User: What chemical problem does the Arm DNA-binding domain-containing protein from Acinetobacter pose for a nanobody? The site lies largely on strands where aromatic, aliphatic and positively charged side chains sit close together.

The target sequence is: MAKQSNKLTAKTVKNLEFDENKSNKYSDGGGLYLFTHKNGSKYWRMDYRRPITQKRNTLALGTYPQITLEQARIKRDEVKKM

The starting nanobody is: QVQLVESGGGLVQPRGSLRLSCAASGFDIGGLIISWYRQAPGKEREMVSTIDLLEDETNYSDSVKGRFTISRDNAKNTVYLHMNSLKPEDTAVYYCNANLYLDGPWGQGTQVTVSS

A model of the two together, with the target as the first chain:
Amino acid sequence: MAKQSNKLTAKTVKNLEFDENKSNKYSDGGGLYLFTHKNGSKYWRMDYRRPITQKRNTLALGTYPQITLEQARIKRDEVKKM
Amino acid sequence: QVQLVESGGGLVQPRGSLRLSCAASGFDIGGLIISWYRQAPGKEREMVSTIDLLEDETNYSDSVKGRFTISRDNAKNTVYLHMNSLKPEDTAVYYCNANLYLDGPWGQGTQVTVSS
Repeated sequence: MAKQSNKLTAKTVKNLEFDENKSNKYSDGGGLYLFTHKNGSKYWRMDYRRPITQKRNTLALGTYPQITLEQARIKRDEVKKM
Repeated sequence: QVQLVESGGGLVQPRGSLRLSCAASGFDIGGLIISWYRQAPGKEREMVSTIDLLEDETNYSDSVKGRFTISRDNAKNTVYLHMNSLKPEDTAVYYCNANLYLDGPWGQGTQVTVSS
């Protein structure tokens, strides 16, 4: 069964802005999401399960646009292989 | 290049207090998750406290809850661990860590020794 991933587009990520009426978390799938902050910055985050302890954890993958959507996806996929 | 530097450790008497600092250079800590860990000789490294700098959420292990407080100073790009009511079992090397991909960055650690 195919997973729902890669849901965002580069255009969407560029144009997303903070909105006080929303969660400001925009999922790409596979635990990866973009967080739009009221300070105007956009942060890549990922929820994952640690491979040894199986505890859930959150990673900060970097800040858009220094980390692009494609780079964030590469980091997500590398974390999931671990 | 990113770097975290721990400082503020030392020798202190039981029931004393210390403030540890985790200063970042080469990157802005905003949007990160910063954690304090400690490791005593012969023991596993254990989480002490965590702050999510994006959502302003803090967490503490049961062994330090009520005695330790984690805080931030964005102007100084620094996270602090305020340790009160110190006990001999708090003796360890304390490390701060940014929860970034590729295990980075880790500091060198700062020794805290609690003895009379």

Expert: A binder has to cover greasy surface without burying charges or backbone groups unpartnered. All structures and effects here are computed predictions, with no laboratory measurement behind them. Numbering runs sequentially along each chain, not by an antibody scheme.

User: The starting nanobody has no reliable pose, so no contacts can be assigned. With its Gly30 to Asn, Leu54 to His and Asn99 to Gly, one in each CDR, would it hold the target more firmly?

Expert: No, less firmly, by prediction. The pose remains uncertain, so contacts offer no explanation. The starting sequence stays as the working design.

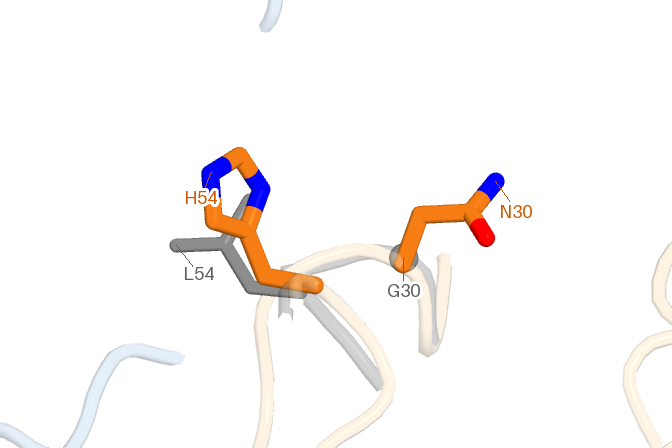
Leu54 to His and Gly30 to Asn, with old side chains gray, new ones orange, and no target residue (blue in other views) near enough to draw. Here and below, any dashes link polar atoms that lie close in one sampled model; the description keeps to bonds found in a majority of the models.

User: What do the binder substitutions Leu32 to Asn, Asp52 to Val and Leu54 to Ser do to binding?

Expert: They weaken predicted binding and are dropped. Neither version docks convincingly, leaving the cause unknown.

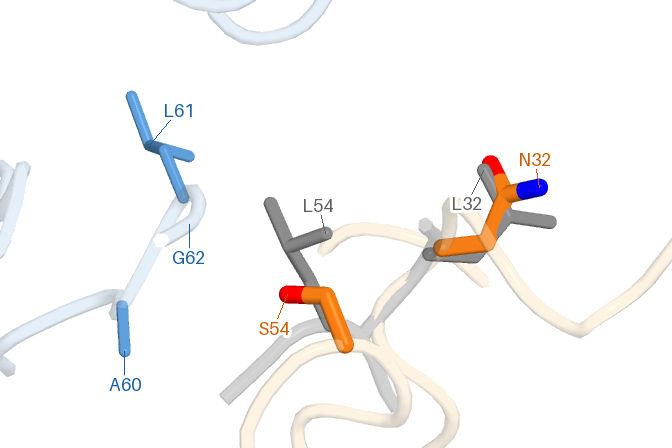
Leu54 to Ser and Leu32 to Asn, with the target's Ala60, Leu61 and Gly62.

User: Would Gly30 to Asn with Leu54 to Asn be worth keeping in the binder?

Expert: No, predicted binding declines, again without a dependable pose to interpret. The working design is unchanged.

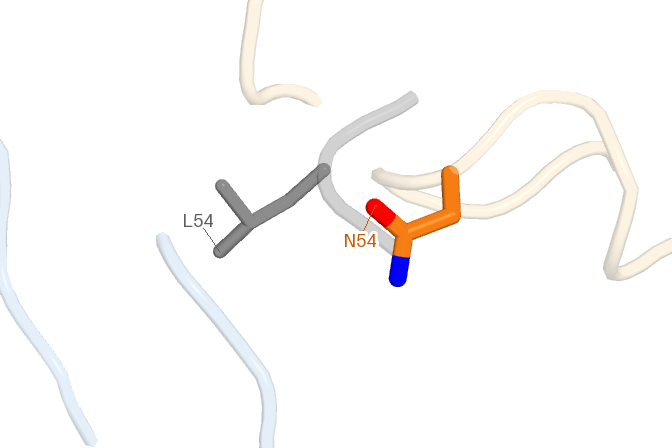
Leu54 to Asn, with no target residue close enough to show.

User: Is binding worse or better with Leu100 to Met and Asp103 to Tyr in CDR3?

Expert: Better, in the prediction, and both are carried forward. A pose now emerges, with Met100 grazing the target's Leu59 and Ala60, while Tyr103 has no stable partner. Such sparse contacts don't explain the gain, and neither substitution can be credited alone.

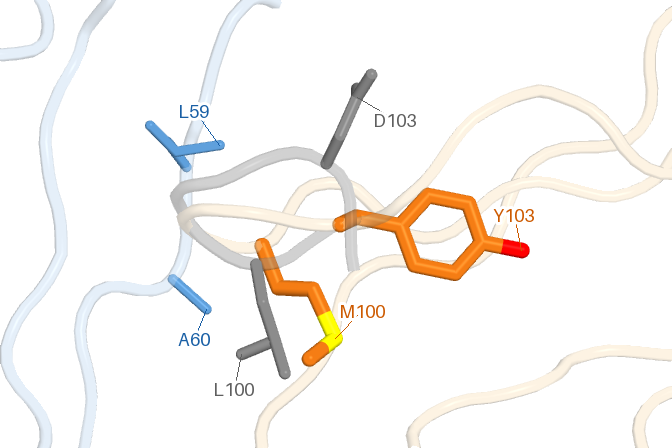
Leu100 to Met and Asp103 to Tyr, with the target's Leu59 and Ala60.

User: In that pose, binder Gly31 hydrogen-bonds through its backbone to the target's Arg45. Binder Leu54 lies against the target's Phe35, His37, Tyr43 and Arg45, with a backbone hydrogen bond to His37, while framework-adjacent Asn59 in CDR2 makes no lasting contact. Would Gly31 to Gln, Leu54 to Asp and Asn59 to Tyr tighten the grip?

Expert: No, the predicted grip is far looser, and the variant is discarded. No reliable pose survives. Putting a carboxylate on a largely aromatic patch is a plausible cost, though the substitutions aren't separated.

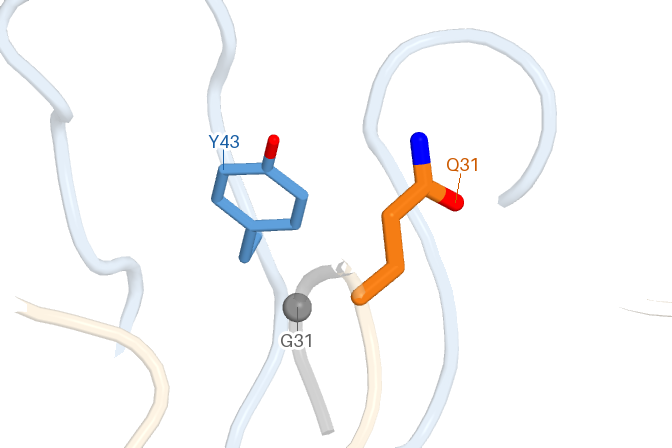
Gly31 to Gln, overlaid on the earlier pose beside the target's Tyr43.

User: Binder Asp52 forms a salt bridge with the target's Arg45. Binder Tyr101 rests on the target's Leu61, Lys75, Glu78 and Val79, hydrogen-bonds to Glu78, and pairs backbones with Ala60. What do Asp52 to Gln and Tyr101 to Lys do?

Expert: They greatly weaken predicted binding, so neither stays. The docking becomes uncertain. Glutamine lacks the charge for the salt bridge, and lysine brings a charge near nonpolar surface; either could contribute.

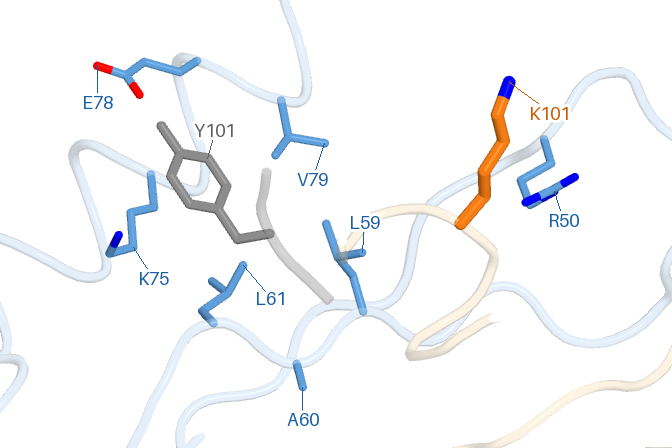
Tyr101 to Lys on the earlier pose, with the target's Arg50, Leu59, Ala60, Leu61, Lys75, Glu78 and Val79.

User: Binder Leu54 sits among the target's Phe35, His37, Tyr43 and Arg45. Would Leu54 to Phe alone be worth adopting?

Expert: No, predicted binding falls sharply, and leucine stays. With phenylalanine there is no trustworthy pose. Hydrophobicity seems insufficient here, perhaps because a broad, rigid ring fits this spot poorly.

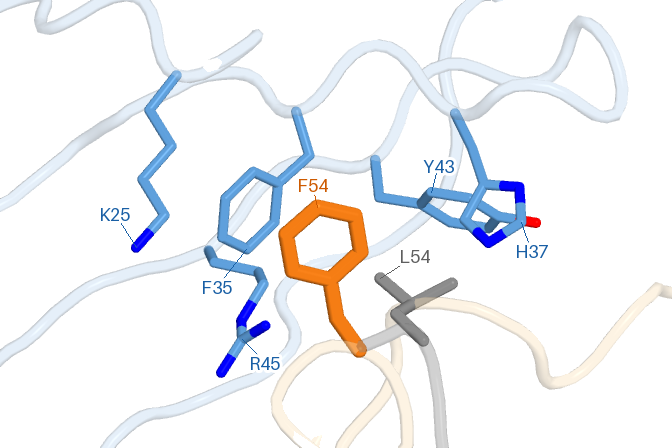
Leu54 to Phe, with the target's Lys25, Phe35, His37, Tyr43 and Arg45.

User: Binder Gly30 has no consistent contact. Binder Glu55 salt-bridges the target's Lys25 and touches its Phe35, and binder Asn99 hydrogen-bonds to the target backbone at Thr58 and Ala60. Is binding worse or better with Gly30 to Ile, Glu55 to Met and Asn99 to Gln?

Expert: Better, as modelled, and all three join the working design. Ile30 settles against the target's His37 and Tyr43. Met55 gives up the salt bridge but lies along the target's Lys25 and Phe35, and Gln99 retains the backbone pairing with its Ala60. Extra nonpolar cover on the aromatic face probably outweighs the lost polar contacts, though individual shares are unknown.

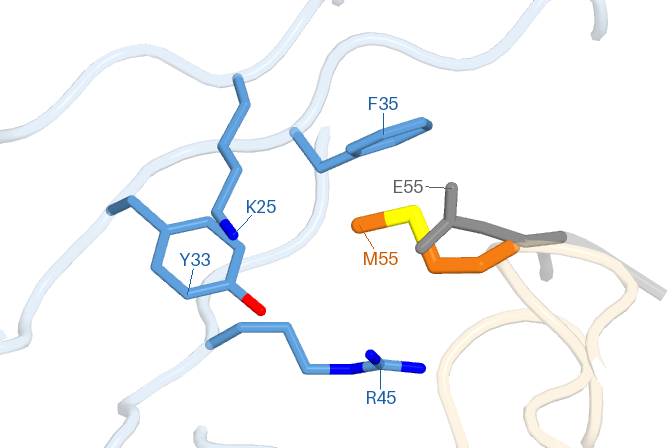
Glu55 to Met, with the target's Lys25, Tyr33, Phe35 and Arg45.

User: Binder Gly31 and Asp52 both hold the target's Arg45, while binder Leu102 just brushes its Glu78 and Met82. Would Gly31 to Met, Asp52 to Pro and Leu102 to Phe give a firmer hold?

Expert: No, a much weaker one is predicted, and they are set aside. The pose can no longer be trusted. Proline removes the charge facing that arginine and may distort CDR2, but the other substitutions could share the blame.

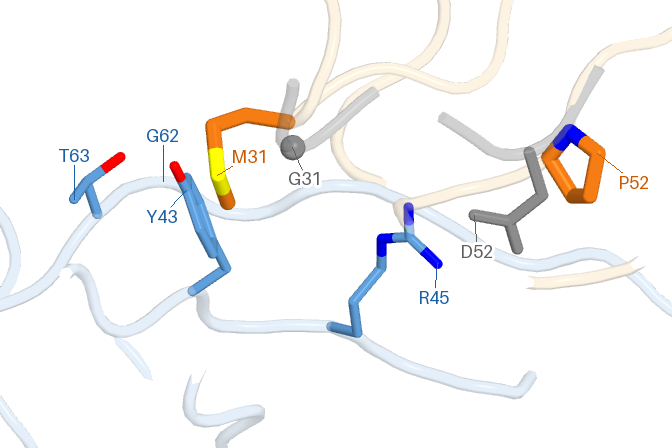
Gly31 to Met and Asp52 to Pro on the earlier pose, with the target's Tyr43, Arg45, Gly62 and Thr63.

User: Binder Gly31 still bonds to the target's Arg45, Leu54 covers the aromatic patch, and Tyr101 reaches the target's Glu78 and Val79. What do Gly31 to Asp, Leu54 to Glu and Tyr101 to His do?

Expert: They weaken predicted binding severely and aren't retained. No clear pose remains. Acids near an arginine might look attractive, but glutamate at binder position 54 probably sacrifices nonpolar packing, one of several possible causes.

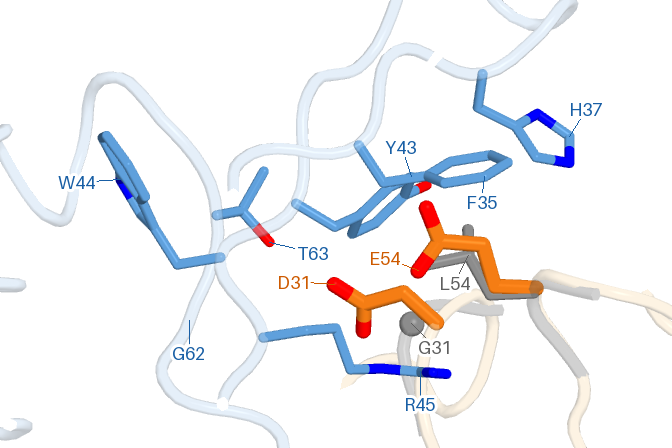
Leu54 to Glu and Gly31 to Asp on the earlier pose, with the target's Phe35, His37, Tyr43, Trp44, Arg45, Gly62 and Thr63.

User: Would binder Leu54 to Arg, at that same patch beside the target's Arg45, be worth keeping?

Expert: No, predicted binding drops steeply, so leucine remains. The model finds no convincing placement. Arginine is probably too long and polar, and may repel the target's own arginine.

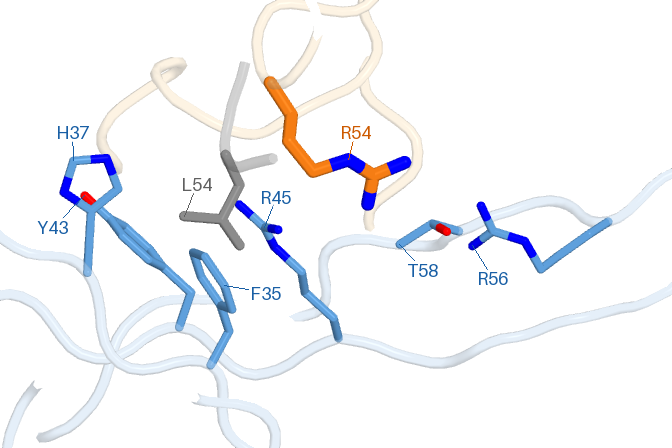
Leu54 to Arg, with the target's Phe35, His37, Tyr43, Arg45, Arg56 and Thr58.

User: Binder Leu32 skims the target's Arg45 and Ala60, and Leu102 skims its Glu78 and Met82. Binder Tyr101 keeps its packing and its hydrogen bonds to the target's Ala60 and Glu78. Is binding worse or better with Leu32 to Val, Tyr101 to Met and Leu102 to Val?

Expert: Better, according to the prediction, and the working design takes all three. Met101 only grazes the target's Leu59, but Val32 now sits against its Ala60, and Val102 nestles among its Tyr48, Val79 and Met82. The shorter side chains may seat more closely, compensating for the tyrosine's lost contacts.

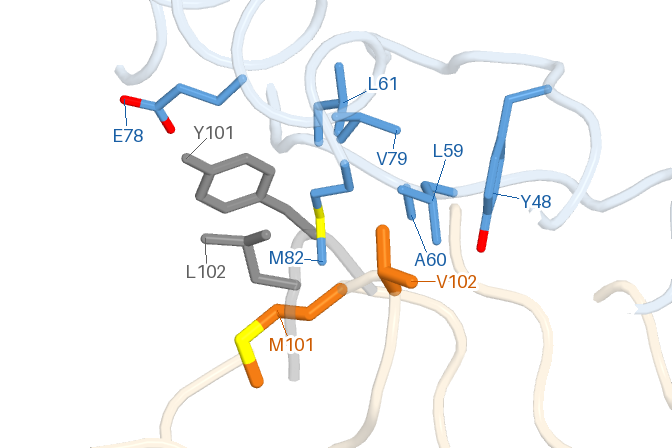
Tyr101 to Met and Leu102 to Val, with the target's Tyr48, Leu59, Ala60, Leu61, Glu78, Val79 and Met82.

User: Binder Ile30 leans on the target's Tyr43, Asp52 pairs with its Arg45, and Val102 meets its Tyr48, Val79 and Met82. Would Ile30 to Arg, Asp52 to Asn and Val102 to Leu hold more firmly?

Expert: No, far less firmly in the model, and none is kept. The pose becomes unreliable. Asparagine preserves aspartate's shape without its charge, which points toward the salt bridge, although two packing positions change too.

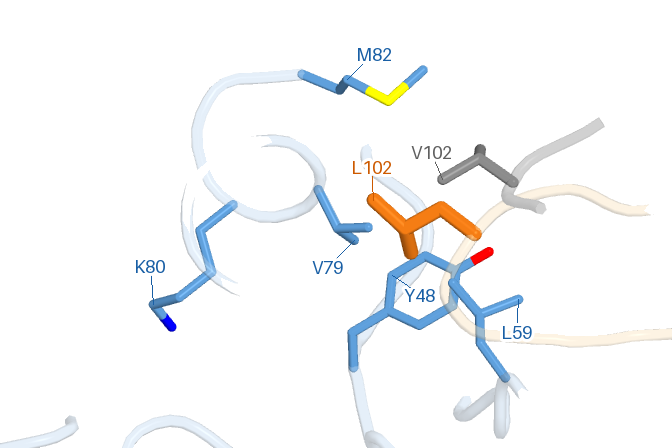
Val102 to Leu on the earlier pose, with the target's Tyr48, Leu59, Val79, Lys80 and Met82.

User: Binder Gly31 has its backbone hydrogen bond to the target's Arg45. What does Gly31 to Pro do?

Expert: It strengthens predicted binding and is carried forward. Pro31 preserves that bond and adds contact with the target's Tyr43. Its compact ring may also steady CDR1, which glutamine, methionine and aspartate would not do, though those appear only alongside other substitutions.

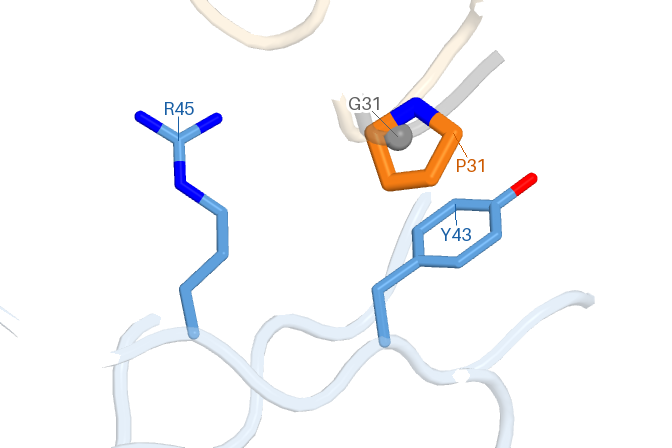
Gly31 to Pro, with the target's Tyr43 and Arg45.

User: Binder Asp52 still salt-bridges the target's Arg45. Would Asp52 to Thr alone be worth adopting?

Expert: No, predicted binding declines greatly, and aspartate stays. The variant has no dependable pose. This isolates the position, suggesting that a hydroxyl cannot replace the charge pair, consistent with every other replacement tried there.

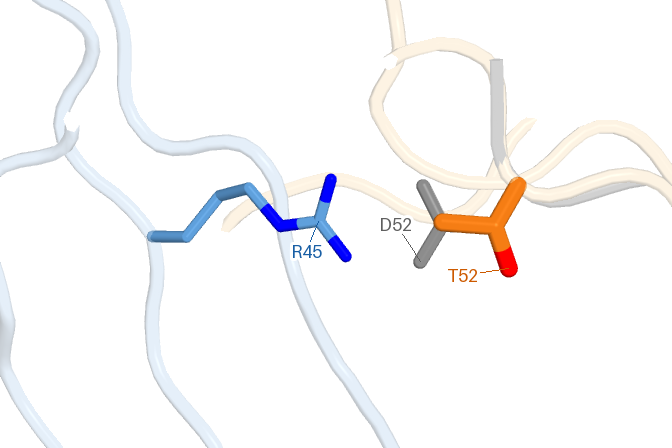
Asp52 to Thr on the earlier pose, with the target's Arg45.

User: Binder Leu54 now contacts the target's Phe35, Tyr43 and Arg45. Is binding worse or better with Leu54 to Val?

Expert: Much worse, by prediction, so leucine is retained. Val54 still touches the target's Phe35 and Arg45 but misses its Tyr43, and binder Pro31 loses its hydrogen bond to that arginine. Valine seems too short, so this spot apparently needs leucine's reach and shape together.

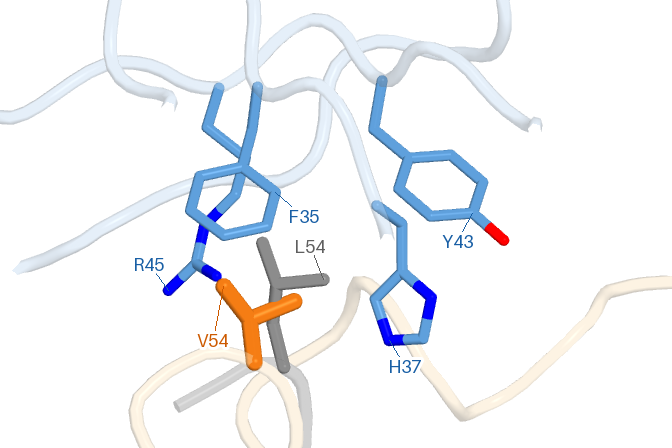
Leu54 to Val, with the target's Phe35, His37, Tyr43 and Arg45.

User: Which design is best overall?

Expert: The working design carrying Pro31, which has a confidently modelled interface and far better predicted binding than the start.

Its sequence is: QVQLVESGGGLVQPRGSLRLSCAASGFDIIPVIISWYRQAPGKEREMVSTIDLLMDETNYSDSVKGRFTISRDNAKNTVYLHMNSLKPEDTAVYYCNAQMMVYGPWGQGTQVTVSS

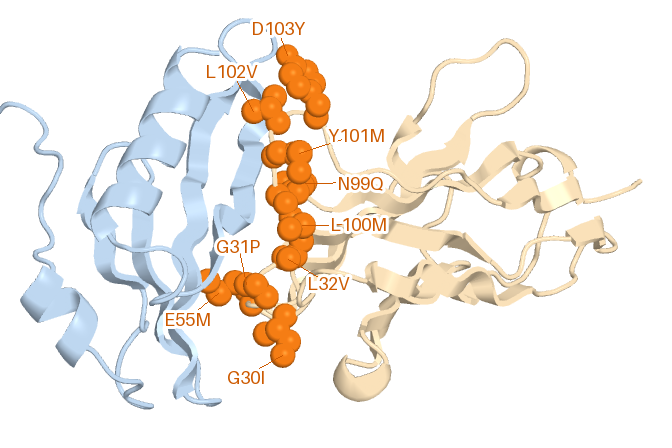
The whole final complex, target pale blue and binder pale orange, with side chains that differ from the start as orange spheres.

User: What does this target want from a binder?

Expert: The predictions favor engaging the target's Arg45 twice, with a carboxylate at binder position 52 and the backbone at position 31, where proline works well. They favor leucine at binder position 54 against the target's Phe35, Tyr43 and Arg45. Single substitutions support these three choices most directly.

With evidence only from grouped changes, they also favor nonpolar Ile30 and Met55 on the aromatic face, and compact Val32 and Val102 against the target's Ala60 and its Val79 and Met82, respectively. In the final model, binder Gln99 hydrogen-bonds to the target backbone at Thr58 and Ala60, while binder Ile33 and Tyr103 rest on the target's Thr58 and Met82, respectively.

The predictions argue against removing the charge from binder position 52, and against making position 54 charged, aromatic or shorter.